# Nanobody substitutions against a helix-turn-helix protein

The target is the sigma factor-like helix-turn-helix DNA-binding protein from Neglectibacter timonensis.

Target sequence: MTPKEYLSRYRDLGQSIDAKRAQLQRLREQAVQITQAIRPDRVQSSGDPDRLSGAVARIADAAAEIEQQILQREAVRREIEAAIEKVPDGAQRVLLEYRYLAGYTFEHIAVDMHYSYKQVCRIHGYALEKVKDVLECPIAPVL

Starting nanobody, numbered sequentially rather than by an antibody scheme: QVQLQESGGGLVQAGGSLRLSCAASGNVFSIYLIGWYRQAPGKEREFVAAIFRTGRTNYADSVKGRFTISRDNAKNTVYLQMNSLKPEDTAVYYCASNAGEYWGQGTQVTVSS

All structures and binding outcomes here are computed predictions, and none has been measured in an experiment.

## CDR3 near target Tyr104

Trial 1. The starting design is the first reference, and its Gly100 makes no lasting contact with the target. What does G100Q do?

Prediction: The modelled interaction gets stronger, and this variant becomes the reference. Gln100 only brushes target Tyr104, His108 and Asp112. Elsewhere, binder Asn98 and Ala99 gain backbone hydrogen bonds with target Tyr104 and Ala102, respectively, and binder Tyr37 settles against target Asp112. Replacing a flexible glycine may help mainly by steadying the loop.

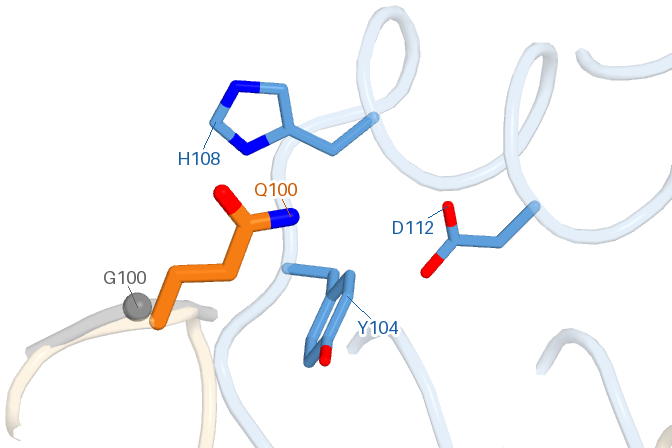
G100Q beside target Tyr104, His108 and Asp112, with the old residue gray, the new one orange and the target's residues blue. Only one of the repeated predictions is pictured each time, with dashes for its possible hydrogen bonds; the text goes by what most predictions agree on, which may be fewer bonds.

## CDR1 and CDR2 around target Glu97

Trial 2. Binder Tyr32 lies against target Arg77, Glu97, Leu101 and Ala102 and hydrogen-bonds to Glu81 and Glu97. Binder Leu33 rests on target Tyr98, Ala102 and Tyr104. How does Y32S+L33Y fare?

Prediction: The pair weakens the modelled interaction. Ser32 reaches only target Leu101, while Tyr33 keeps the leucine's partners and adds a hydrogen bond to target Asp112. Binder Tyr37 trades its bond to target Tyr104 for one to His108, and binder Arg53 loses a salt bridge to target Glu74. Losing the Tyr32 contacts is a plausible cause, though neither substitution is tested alone.

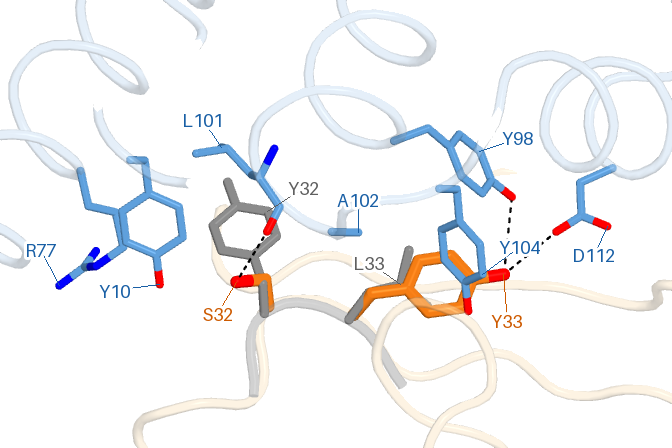
Y32S+L33Y with target Arg77, Tyr98, Leu101, Ala102, Tyr104 and Asp112.

Trial 3. Binder Asn27 grazes target Arg21, and binder Phe52 sits on target Val94, Glu97 and Tyr98. What follows from N27Q+F52Y?

Prediction: The modelled interaction becomes far weaker, and the nanobody cannot be placed reliably. With no new contacts to inspect, one can only infer that the patch under Phe52 may not accommodate an added hydroxyl. A contribution from Gln27 remains possible.

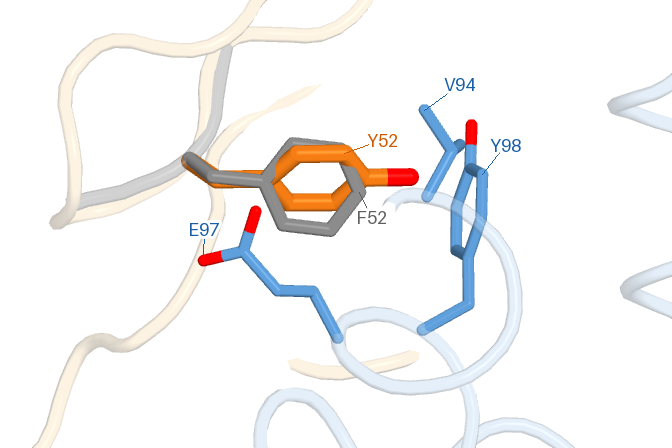
F52Y laid onto the reference's pose, with target Val94, Glu97 and Tyr98.

Trial 4. Binder Phe29 lightly touches target Glu74, while binder Tyr32 combines ring packing with hydrogen bonds to target Glu81 and Glu97. What is the effect of F29Y+Y32F?

Prediction: The result is a weaker modelled interaction. Tyr29 only skims target Glu74 and Arg77. Phe32 rests against target Glu81, Glu97, Leu101 and Ala102 without either hydrogen bond, and the salt bridge from binder Arg53 to target Glu74 disappears. This suggests that the Tyr32 hydroxyl matters beside the two acidic groups, although the change at 29 may share the blame.

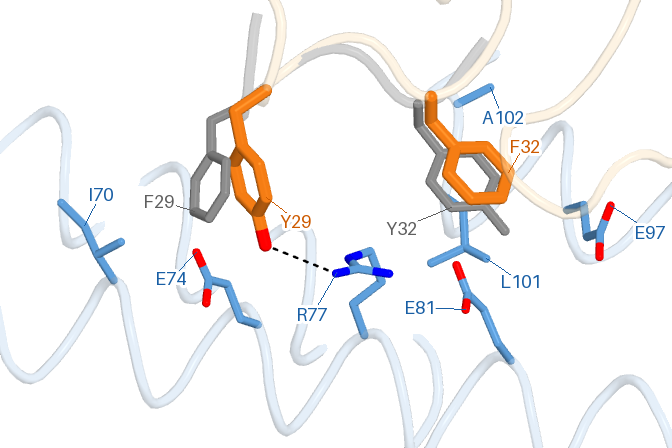
F29Y+Y32F with target Glu74, Arg77, Glu81, Glu97, Leu101 and Ala102.

Trial 5. Binder Asn27 and Phe29 make glancing contact with target Arg21 and Glu74, respectively, and binder Tyr32 touches target Arg77, Glu81, Glu97, Leu101 and Ala102. What happens with N27H+F29N+Y32R?

Prediction: The modelled interaction gets much weaker, leaving no dependable pose. Arginine could in principle pair with the glutamates, but it lacks an aromatic ring and would bring positive charge near target Arg77. With three substitutions at once, that explanation is tentative.

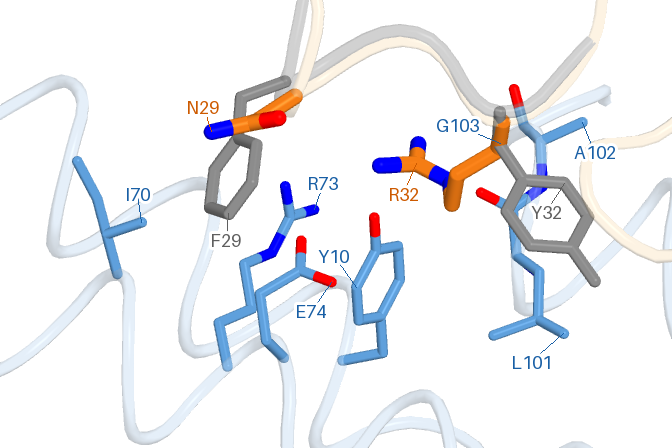
F29N and Y32R laid onto the reference's pose, with target Tyr10, Arg73, Glu74, Leu101 and Ala102.

## CDR3 beside the target loop

Trial 6. Binder Asn98 has a backbone hydrogen bond with target Tyr104. How does N98D compare with the reference?

Prediction: The modelled interaction stays about the same, and the substitution is not kept. Asp98 makes only faint contact with target Ala102 and Tyr104, and binder Ala99 no longer leans on target Gly103. The lost contacts apparently count for little here.

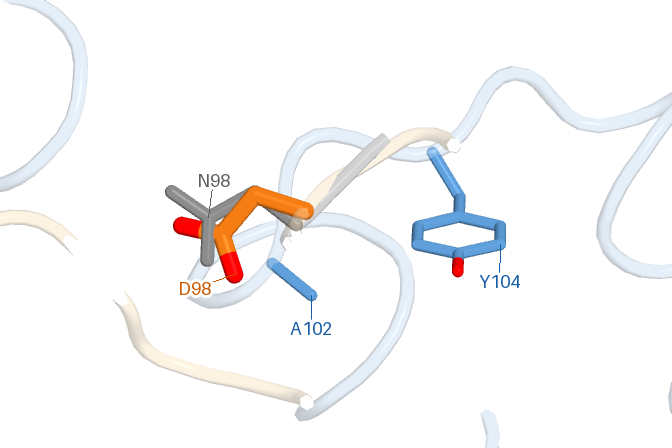
N98D with target Ala102 and Tyr104.

## CDR1 and CDR2 along the target's helical surface

Trial 7. Binder Tyr32 hydrogen-bonds to target Glu81 and Glu97. Binder Arg56 forms salt bridges with target Glu85 and Glu97 and lies along Val94 and the like-charged Arg93. What does Y32R+R56T do?

Prediction: A far weaker modelled interaction results, with no trustworthy placement of the nanobody. Two partners of target Glu97 are replaced together, and threonine cannot form salt bridges. Either substitution could account for the drop.

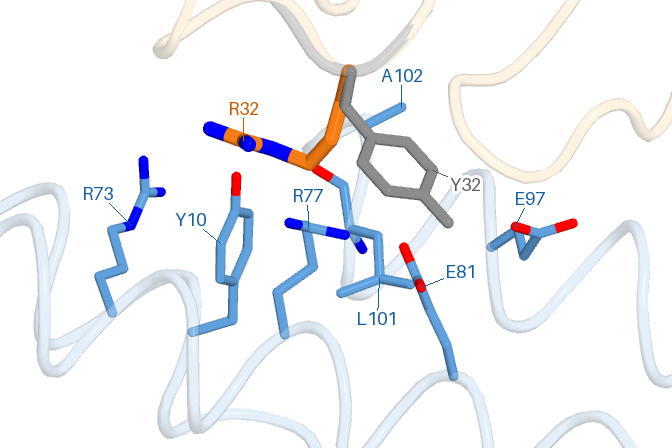
Y32R laid onto the reference's pose, with target Arg77, Glu81, Glu97, Leu101 and Ala102.

Trial 8. Binder Arg56 sits close to the positive charge of target Arg93 while pairing with Glu85 and Glu97. How does R56Y fare?

Prediction: This single substitution makes the modelled interaction far weaker, and no reliable pose emerges. The two salt bridges probably outweigh any repulsion from target Arg93, and a neutral tyrosine cannot replace them. The same reasoning fits the threonine in trial 7.

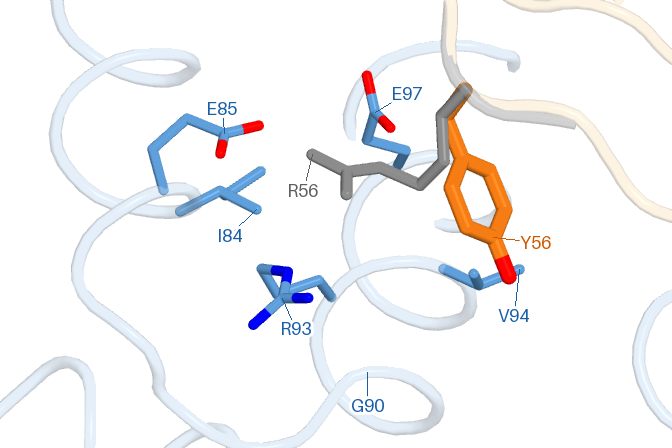
R56Y laid onto the reference's pose, with target Glu85, Arg93, Val94 and Glu97.

Trial 9. Binder Asn27 just reaches target Arg21. Binder Arg53 forms a salt bridge with target Glu74 and lies against Arg77 despite their like charges. What comes of N27F+R53L?

Prediction: The modelled interaction weakens sharply, and the nanobody's position is uncertain. Leucine would remove the salt bridge and put a nonpolar group among charged residues, which may explain the loss. The bulky Phe27 cannot be excluded as a cause.

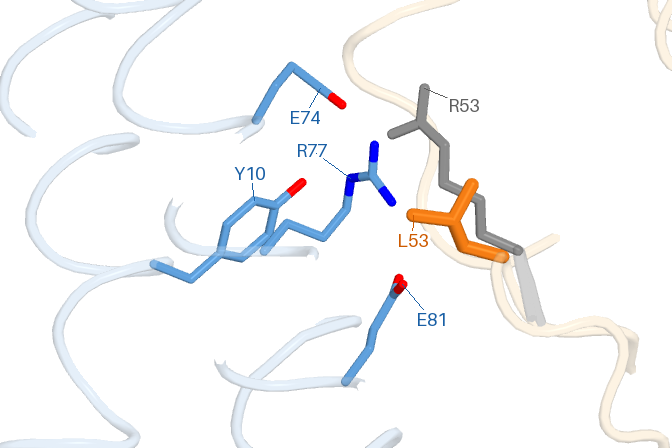
R53L laid onto the reference's pose, with target Tyr10, Glu74, Arg77 and Glu81.

Trial 10. The ring of binder Phe52 covers target Val94, Glu97 and Tyr98. What happens with F52W?

Prediction: Tryptophan leaves the modelled interaction much weaker, without a credible pose. Taken with trial 3, this suggests a closely fitted site that accepts phenylalanine but not a larger aromatic side chain carrying a polar group.

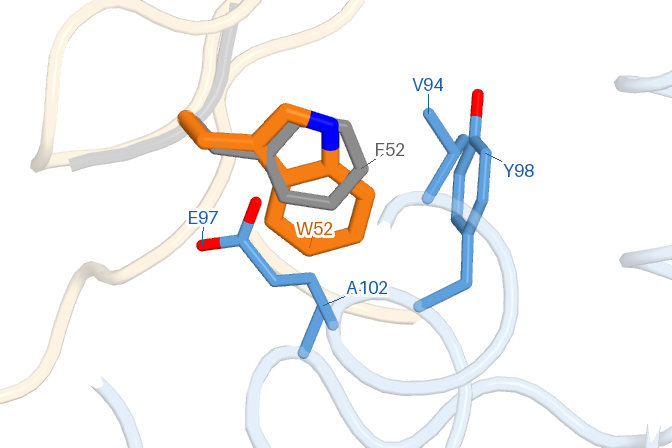
F52W laid onto the reference's pose, with target Val94, Glu97, Tyr98 and Ala102.

## CDR3 and positions in the other loops

Trial 11. Binder Thr54 touches target Glu81 and Glu97, hydrogen-bonding to the latter. Binder Ala99 rests on target Gly103 and Tyr104 and shares a backbone hydrogen bond with Ala102. What does T54S+A99S do?

Prediction: The modelled interaction strengthens, and both serines join Gln100 in the reference. Ser54 keeps the contact with target Glu81 and the bond to Glu97, while Ser99 retains only the packing against target Tyr104. These contacts do not explain the gain, and neither substitution can be credited alone.

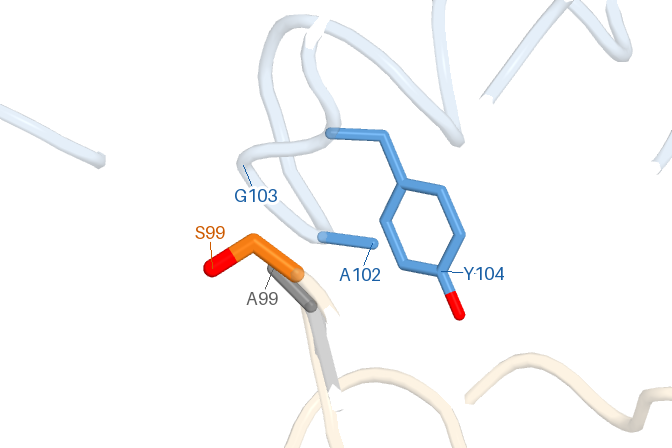
A99S with target Ala102, Gly103 and Tyr104.

Trial 12. In this reference, binder Phe29 has no persistent target contact, and binder Asn98 keeps its backbone hydrogen bond with target Tyr104. How does F29D+N98D compare?

Prediction: There is little change in the modelled interaction, so the reference stands. Asp29 grazes target Tyr10 and Glu74, and Asp98 brushes target Ala102 and Tyr104. Position 29 seems peripheral enough to tolerate a very different side chain.

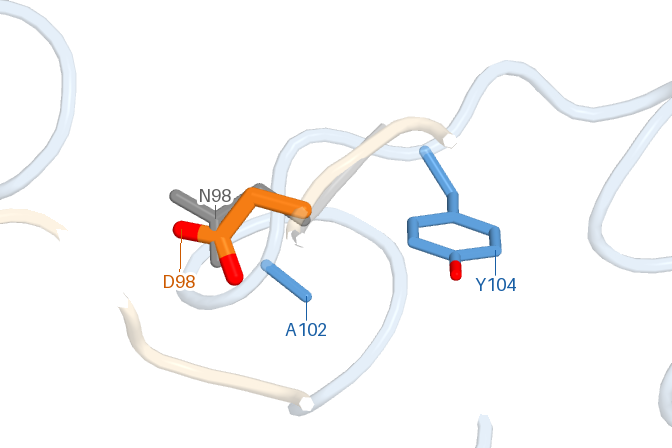
N98D beside target Ala102 and Tyr104.

Trial 13. Binder Asn98 again starts with its backbone bond to target Tyr104. What does N98D do by itself, now that Ser54 and Ser99 are present?

Prediction: The modelled interaction holds roughly steady, and Asn98 stays. Asp98 once more sits at the fringe of target Ala102 and Tyr104. This agrees with trial 6 and implies that F29D is also close to neutral in trial 12.

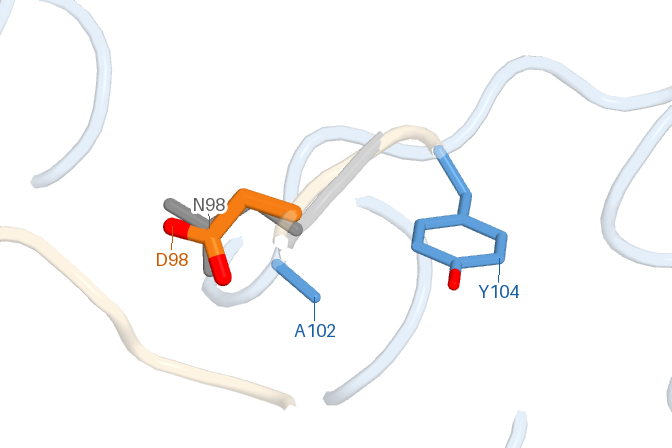
N98D near target Ala102 and Tyr104.

Trial 14. Binder Phe29 lacks a steady partner, binder Leu33 contacts target Tyr98, Ala102 and Tyr104, and binder Asn98 has the backbone bond with target Tyr104. What follows from F29D+L33A+N98R?

Prediction: Together they make the modelled interaction stronger, and all three enter the reference. Arg98 keeps the backbone bond, lies against target Tyr104 and His108, and hydrogen-bonds to His108, as binder Glu101 now does too. Ala33 touches only target Tyr104, Asp29 skims target Arg21 and Arg73, and binder Tyr37 loses its bond to target Tyr104. The long arginine's reach to His108 is a plausible source of the gain, but no variant isolates it.

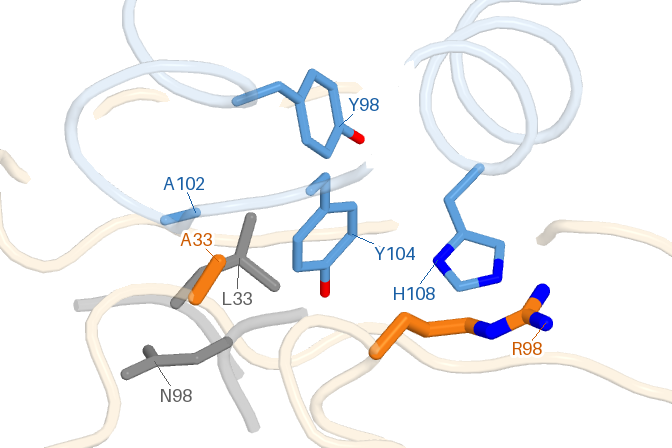
L33A and N98R with target Tyr98, Ala102, Tyr104 and His108.

## Around target Arg21 and His108

Trial 15. Binder Asn27 makes marginal contact with target Arg21. What is the effect of N27V?

Prediction: The modelled interaction is essentially unchanged, and the reference keeps Asn27. Val27 does pack against target Arg21, but a contact at what appears to be the rim may be worth little.

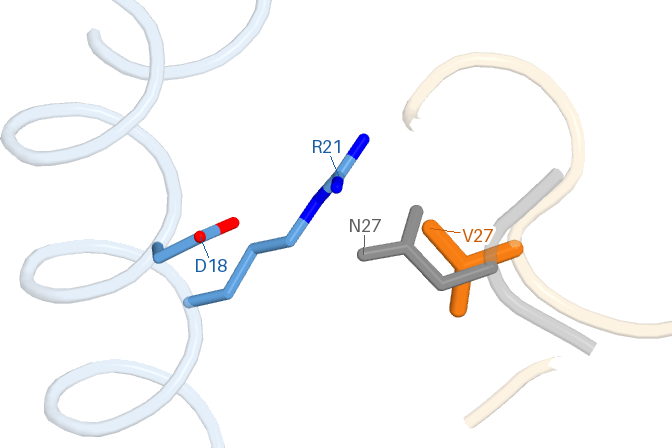
N27V with target Asp18 and Arg21.

Trial 16. Binder Ser97 lightly touches target Tyr104, while binder Arg98 has packing contacts and hydrogen bonds with target Tyr104 and His108. How does S97M+R98F fare?

Prediction: The modelled interaction gets far weaker, no reliable pose is found, and the reference stands. Phenylalanine's side chain cannot hydrogen-bond to target His108, but earlier designs with asparagine or aspartate at 98 manage without that bond. Crowding by Met97 or the rigid Phe98 ring therefore seems a likelier cause of so large a drop.

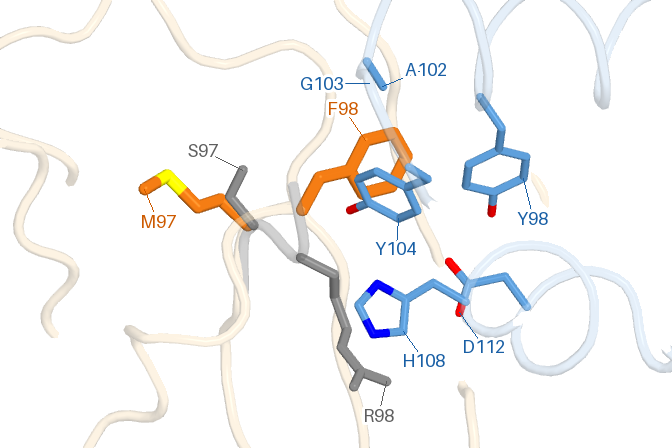
S97M+R98F laid onto the reference's pose, with target Tyr98, Ala102, Tyr104, His108 and Asp112.

## The whole interface

The best design is the reference from trial 14, carrying F29D+L33A+T54S+N98R+A99S+G100Q. Its modelled interaction is far stronger than the starting design's, and its interface is predicted with confidence.

Final nanobody: QVQLQESGGGLVQAGGSLRLSCAASGNVDSIYAIGWYRQAPGKEREFVAAIFRSGRTNYADSVKGRFTISRDNAKNTVYLQMNSLKPEDTAVYYCASRSQEYWGQGTQVTVSS

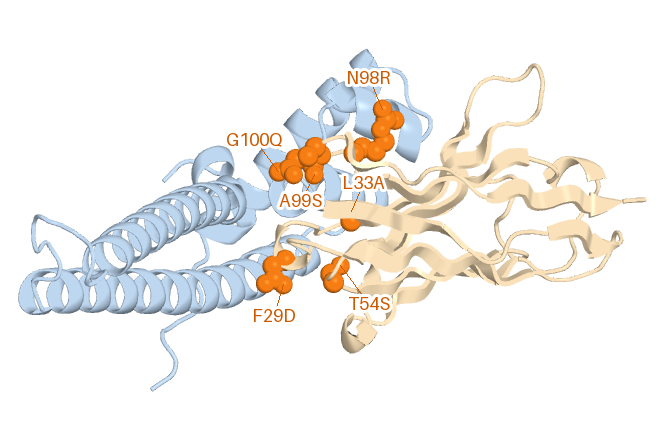
The final complex, with the target pale blue, the binder pale orange and side chains that differ from the start as orange spheres.

On the target's helices, the predictions favor keeping three binder residues. Tyr32 offers a ring to target Leu101 and Ala102 and a hydroxyl to Glu81, Phe52 fits against target Val94, Glu97 and Tyr98, and Arg56 supplies positive charge to target Glu85 and Glu97. Single substitutions support positions 52 and 56, whereas the case for Tyr32, and for Arg53 opposite target Glu74, rests on combined changes.

Near target Tyr104 and His108, the predictions favor a long hydrogen-bonding arginine at binder position 98 together with a small Ala33, and glutamine over glycine at 100. Small polar serines at 54 and 99 are favored as a pair. Binder Tyr37, Phe47 and Asn58 all contact target Asp112 but remain untested, while positions 27 and 29 tolerate valine and aspartate, respectively.

The predictions argue against enlarging the ring at 52, removing the charge at 53 or 56, replacing Tyr32, and putting bulky nonpolar side chains at 97 and 98 together.